The target was the THUMP domain of tRNA (guanine(6)-N2)-methyltransferase from Methanocaldococcus jannaschii.

Target sequence: KLIPKINYLSRTIERMNILLHREEIPNIALDDIYKRVYNIDWTEWIKENQSFAIRPLRAGEHNFTSIDIGRVAGEAVIKSYQRDKNIRLKVNLDEPDVIVRVEVIFDELIVGIDT

Starting nanobody (VHH), numbered sequentially along the chain: EVQLVESGGGVVQPGGSLRLSCAASGFTVSISEMYWYRQAAGIERELIASIDIGGYTTYVDSVKGRFTISRDNSENTMYLQMNSLRAEDTGLYYCAKSAGLFGFDPSGGFIGGIVWGQGTLVTVSS

Modelled complex:
Amino acid sequence: KLIPKINYLSRTIERMNILLHREEIPNIALDDIYKRVYNIDWTEWIKENQSFAIRPLRAGEHNFTSIDIGRVAGEAVIKSYQRDKNIRLKVNLDEPDVIVRVEVIFDELIVGIDT
Amino acid sequence: EVQLVESGGGVVQPGGSLRLSCAASGFTVSISEMYWYRQAAGIERELIASIDIGGYTTYVDSVKGRFTISRDNSENTMYLQMNSLRAEDTGLYYCAKSAGLFGFDPSGGFIGGIVWGQGTLVTVSS
């Protein structure tokens, strides 16, 4: 039986669950997701030499999938970073330095990072 | 290892029915977002149906009302019930699952962990 101390690694949990954006968007669409993710200052959270990946999650009735979320969110992060630093971020699906969580739960958008 | 194996395809007359199966290993179907795609000759693979982690289903207009996704926890299998089949439903049918992490490279396009089955052929012929 795991001891609560393993979950005490709150520093680790905090690093894995840093909340960057949370918003209720009625009739949320992919464009809404792109705009919000694009407007986050990713230079504060991802260093130029770090890689990232998107972990999408979707629950509820939508006309898009979590695959679609992954596509638009990934584009948004890359384009946002390119705008601010003129550098193309590295993507690594095996061992990313930063995992960007993009969750759409019914009409609520939640964007965070795990490190 | 995550694997998906489709079965149940075959030849059927217009108006007929088929049930496709997607047997999964390496993960639990009942708590996963999963998809059905189809690919007609000369056309890109298209998403036709999905089921989310809570069981909510979504269908493209061309199959809505005719196709139904379901899951069987005891068999770790997803199904696609296809009714009122039409000639334009002919194609290879794939089940798919997100591998959980996705990326996008503007110069190289979509980079995603999508796990595909090998496909099962459905032919609707008069």

All structures and effects on binding described here were predicted by a model, and none was measured.

Trial 1 combined E33T in CDR1 with P106M in CDR3, and scored far below the starting design. Binder Glu33 had formed a salt bridge with target Arg58 and hydrogen bonds with target Ser66, whereas Pro106 only grazed target Arg88. The variant could not be placed reliably. A short, neutral threonine probably could not replace the carboxylate, although neither mutation was tested alone.

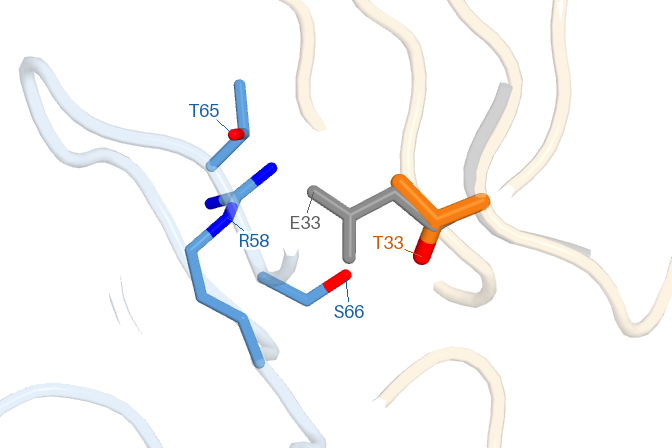
E33T near target Arg58, Thr65 and Ser66, with the old side chain gray, the new one orange and target residues blue. Dashes in these pictures mark polar contacts in a single prediction; the text counts only contacts that most of the models share.

In trial 2, Y35R/F102I weakened predicted binding. Binder Tyr35 (CDR1) had lain against target Thr65 and Ile67 and hydrogen-bonded to Ser66. Binder Phe102 (CDR3) had covered target Pro56, Ile67 and Gly70 while pairing with the Ile54 backbone. Without the two rings the binding geometry was uncertain, and either loss could have been responsible.

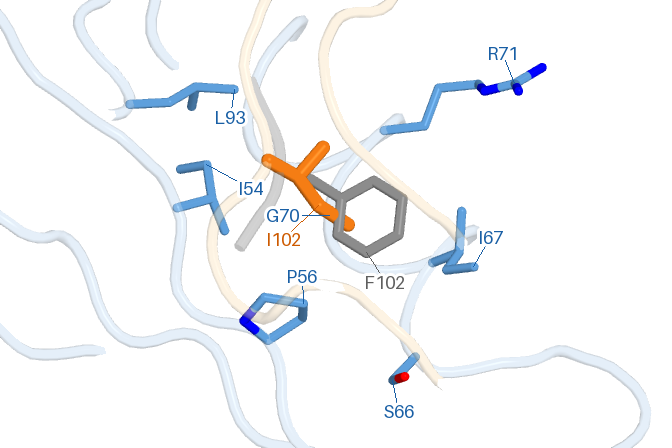
F102I among target Ile54, Pro56, Ile67 and Gly70.

Trial 3, F104Y in CDR3, scored level with the starting design, which remained the running best. Both rings rested on Gly74, Glu75 and Ile78 of a target helix, and the added hydroxyl found no new partner.

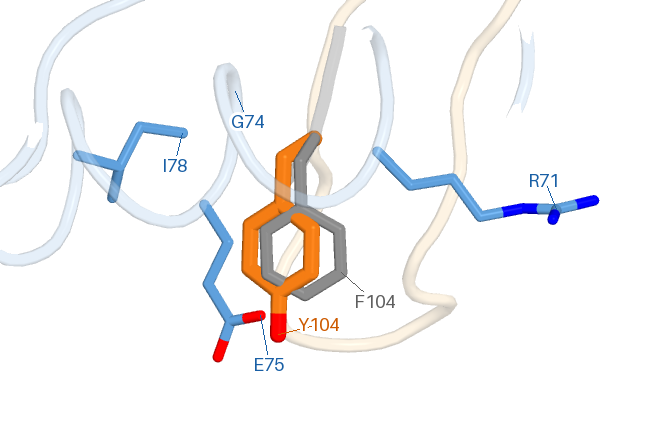
F104Y beside target Gly74, Glu75 and Ile78.

F104V, in trial 4, left predicted binding about the same and was not kept. Valine retained target Gly74 and Ile78 but lost Glu75, and binder Thr58 lost its hydrogen bond to the target His62 backbone. A smaller hydrophobic group apparently sufficed on this helix.

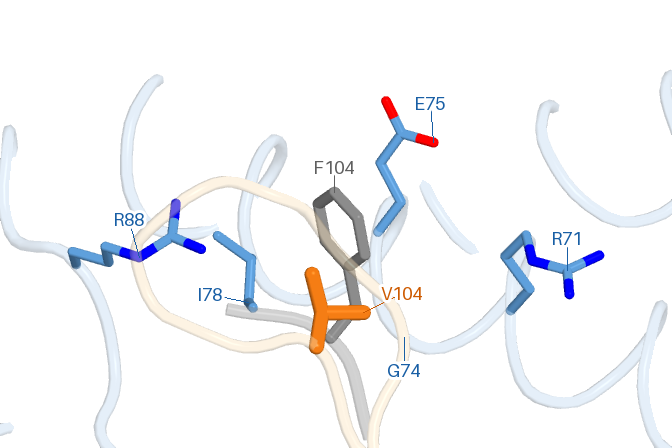
F104V with target Arg71, Gly74, Glu75 and Ile78.

Trial 5 introduced Y35D/S107N, which made no clear difference to predicted binding and was set aside. Of the tyrosine's partners, Asp35 kept only target Thr65, while CDR3 residue 107 still just brushed target Arg88. Binder Phe104 left target Ile78, but new contacts may have compensated: binder Leu47 met target Thr65, and binder Ser50 hydrogen-bonded to target Arg58.

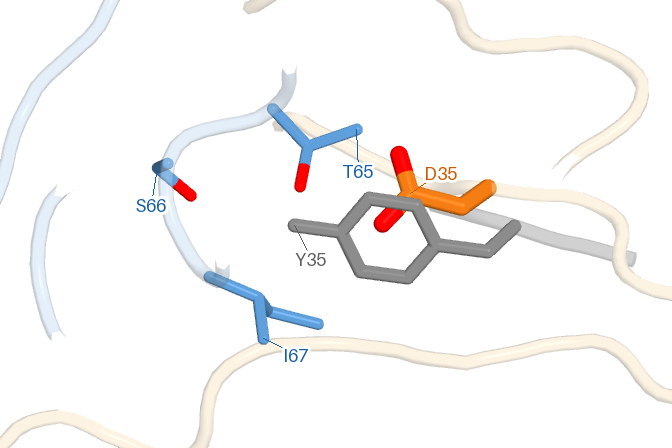
Y35D near target Thr65, Ser66 and Ile67.

With S98Y/G113F in CDR3, the trial 6 variant was predicted to bind more weakly. Ser98 had made marginal contact with target Ser66, and Gly113 had no stable partner. No dependable pose emerged, so crowding by the added rings was only a possible explanation.

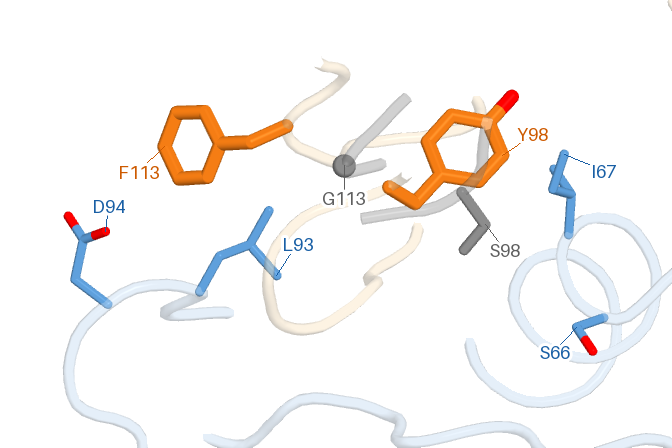
S98Y/G113F with target Ser66, Ile67, Leu93 and Asp94.

Trial 7, P106E, scored above the starting design and became the running best. Like proline, glutamate scarcely reached target Arg88. Binder Phe110 gained contact with target Gly70, while binder Thr58 lost its bond to target His62. Long-range attraction to the arginine or a freer CDR3 backbone might have contributed, but the contacts did not settle the cause.

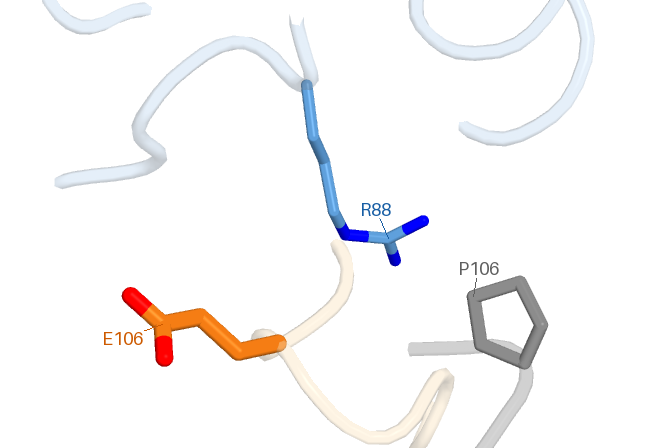
P106E near target Arg88.

In trial 8, the CDR2 mutation G54Q was expected to hurt binding. The glycine backbone had hydrogen-bonded to target Ile3 and Tyr8. Glutamine bonded to the Ile3 backbone and, along with binder Ile53, touched target Ala59, but both binder residues lost their bonds to Tyr8. The long side chain probably disturbed the loop's close fit.

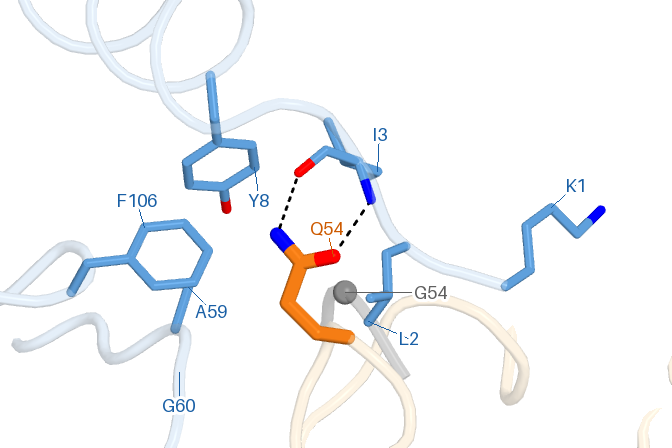
G54Q among target Ile3, Tyr8 and Ala59.

Predicted binding was far weaker with D52K, the CDR2 mutation of trial 9. Asp52 had sat against target Ala59 and hydrogen-bonded to the Gly60 backbone, whereas the lysine variant had no reliable placement. A longer, positive side chain probably both broke that bond and repelled nearby target Arg58.

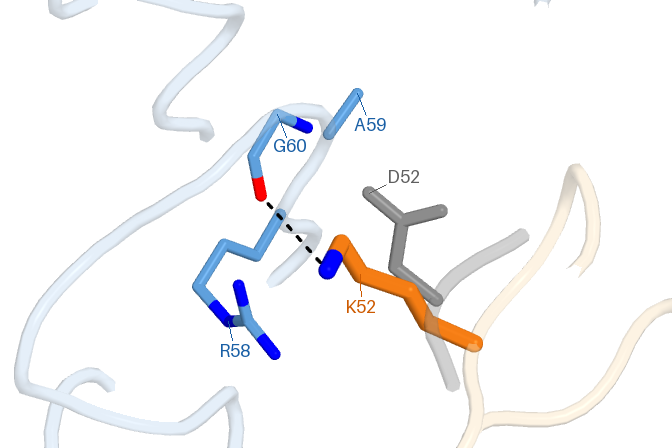
D52K beside target Arg58, Ala59 and Gly60.

Trial 10 tested Y35R alone, which scored far below the running best. The tyrosine's contacts with target Thr65, Ser66 and Ile67 gave way to an uncertain pose. Because aspartate had been tolerated here in trial 5, arginine's length or positive charge was a likelier cause than loss of the ring.

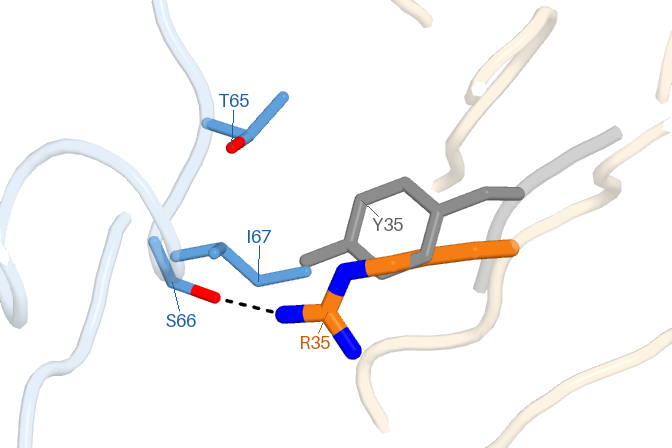
Y35R with target Thr65, Ser66 and Ile67.

The G113K variant of trial 11 was predicted to bind more tightly and was carried forward. Where glycine had lacked a partner, lysine formed a salt bridge with target Asp94. This apparently outweighed lost contacts from binder Glu33, Ile53 and Ile114 to target Ser66, Tyr8 and Ile67, respectively. Unlike the lysine of trial 9, this one faced an acidic residue.

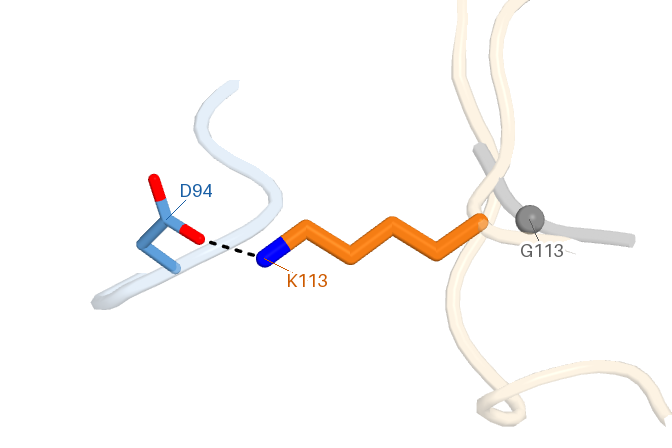
G113K near target Asp94.

Trial 12, E33L/E106Y, made predicted binding much weaker. Leucine could not reproduce the polar bonds from Glu33 to target Arg58 and Ser66, and tyrosine removed the negative charge near target Arg88. The complex could not be modelled with confidence. As in trial 1, loss of Glu33 was the suspected cause, but position 106 had changed too.

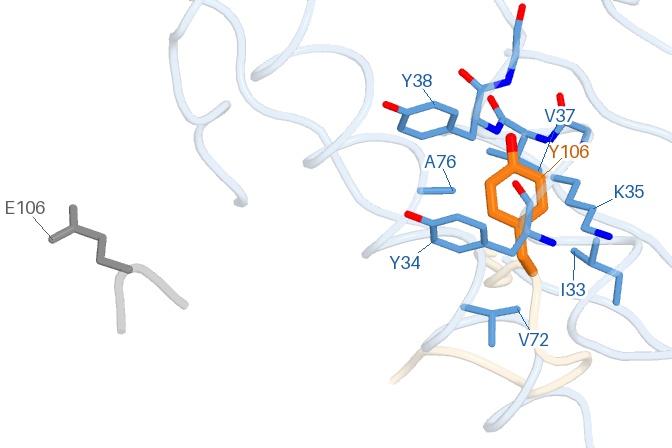
E106Y overlaid on the earlier pose, with target residues including Tyr34, Tyr38 and Val72.

T58Y in CDR2 scored below the running best in trial 13. Threonine's hydrogen bond to the target His62 backbone, present again in that design, was exchanged for ring packing against His62 and Asn63. Packing on target Ser66 and Ile67 increased, but binder Asp52 no longer lay against target Arg58. The hydrogen bond had been dispensable earlier, so the ring's bulk may have mattered more.

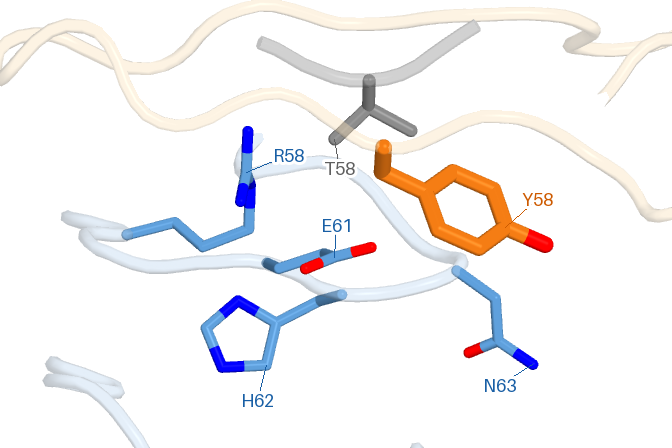
T58Y beside target Arg58, His62 and Asn63.

Trial 14 paired G54A with the CDR3 mutation A99L; predicted binding was stronger, and both were kept. Ala54 packed against target Tyr8 in place of glycine's backbone bonds, and binder Glu33 regained its packing on target Ser66. Ala99 had skimmed target Arg55, while Leu99 made no lasting contact. A methyl group may have fitted where glutamine had not, though an indirect contribution from leucine could not be excluded.

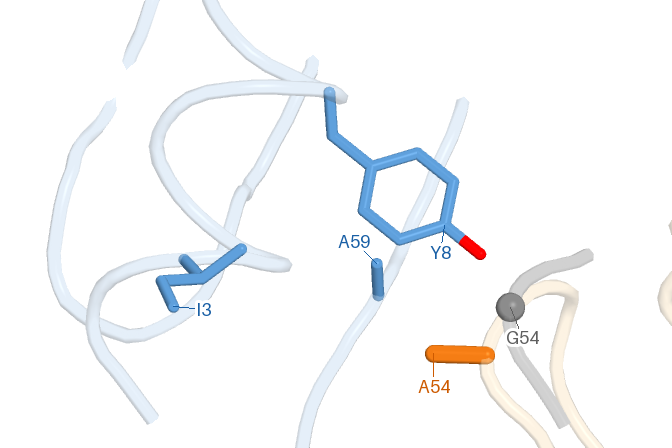
G54A among target Ile3, Tyr8 and Ala59.

In trial 15, F102Y was expected neither to help nor to hurt, and phenylalanine stayed. Tyrosine preserved the backbone bond to target Ile54 and the packing on Pro56, Ile67 and Gly70, with no added interaction.

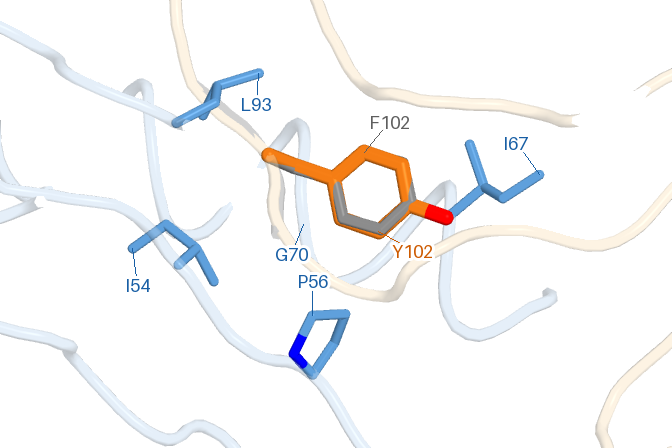
F102Y with target Ile54, Pro56, Ile67 and Gly70.

Trial 16 placed G103Y in CDR3, and the variant was predicted to bind far more weakly. Glycine had lightly touched target Val91 and Leu93, and tyrosine found no steady partner. Although binder Thr58 regained its bond to target His62, binder Leu101, Phe104 and Asp105 lost contacts with target Leu93, Glu75 and Arg88, respectively. The loop probably depended on glycine's small size or backbone freedom.

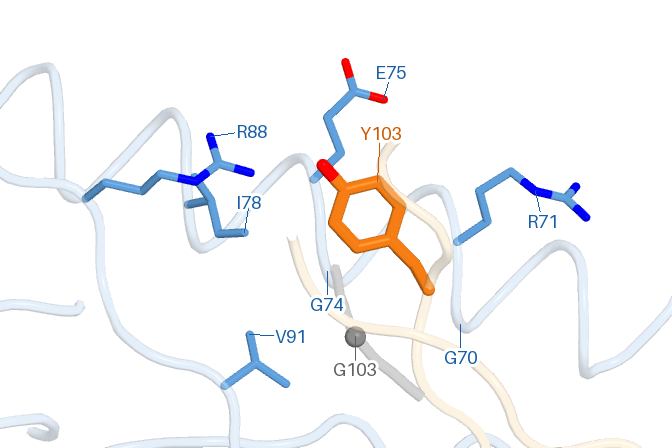
G103Y near target Gly74, Glu75, Arg88 and Val91.

I53W, in trial 17, scored below the running best. This CDR2 isoleucine had contacted target Tyr8, Leu57 and Ala59, and tryptophan traded Ala59 for Ile3. The broad indole presumably matched this hydrophobic patch less well than a compact, branched side chain.

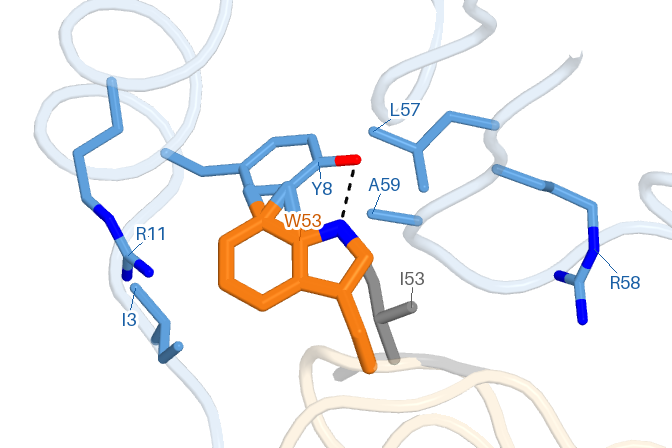
I53W among target Ile3, Tyr8, Leu57 and Ala59.

Trial 18, V29I/I31S in CDR1, strengthened predicted binding and was retained. Neither position engaged the target consistently before or after, and the only new contact was between binder Glu33 and target Thr65. The contacts explained little, although a shift in the loop's shape was possible.

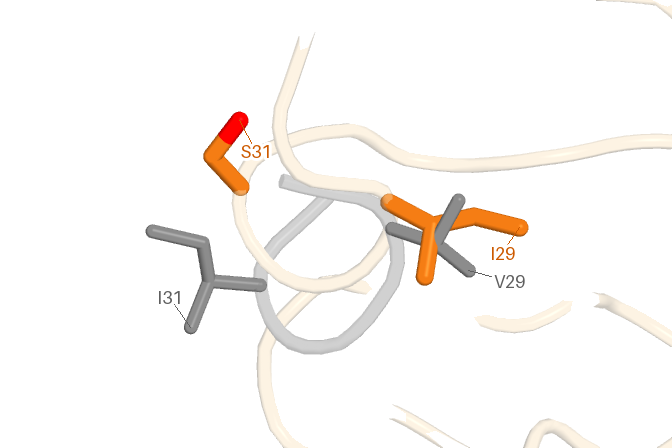
V29I/I31S, with no target residue close enough to be drawn.

The best design overall carried V29I/I31S/G54A/A99L/P106E/G113K. It scored far above the starting design, and its interface was predicted with confidence.

Final sequence: EVQLVESGGGVVQPGGSLRLSCAASGFTISSSEMYWYRQAAGIERELIASIDIAGYTTYVDSVKGRFTISRDNSENTMYLQMNSLRAEDTGLYYCAKSLGLFGFDESGGFIGKIVWGQGTLVTVSS

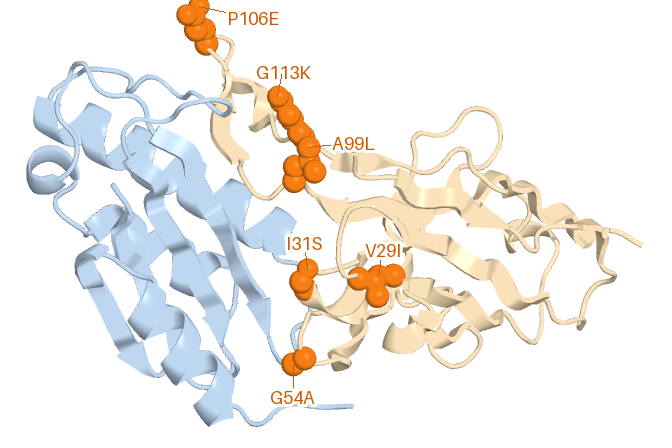
The final complex, with the target pale blue, the binder pale orange and side chains that differ from the start as orange spheres.

Overall, the predictions favored a binder that matched the target's local charges: acidic Glu33 and Asp52 at target Arg58, and Lys113 opposite target Asp94. Glutamate was also preferred to proline at binder position 106, near target Arg88. CDR3 supplied a hydrophobic surface, with Leu101 and Ile111 on target Leu93, Phe102 and Phe110 on target Ile67 and Gly70, and Phe104 farther along that helix. Tyrosine was tolerated at 102, and tyrosine or valine at 104. In CDR2, compact Ile53 and Ala54 met target Tyr8, while Tyr56 covered target Gly60, Glu61 and Phe106.

The predictions disfavored arginine at binder position 35, lysine at 52, glutamine at 54, and large rings at 53, 58 or in place of Gly103. They also argued against replacing Glu33 or adding rings at 98 and 113, although that evidence came only from paired mutations.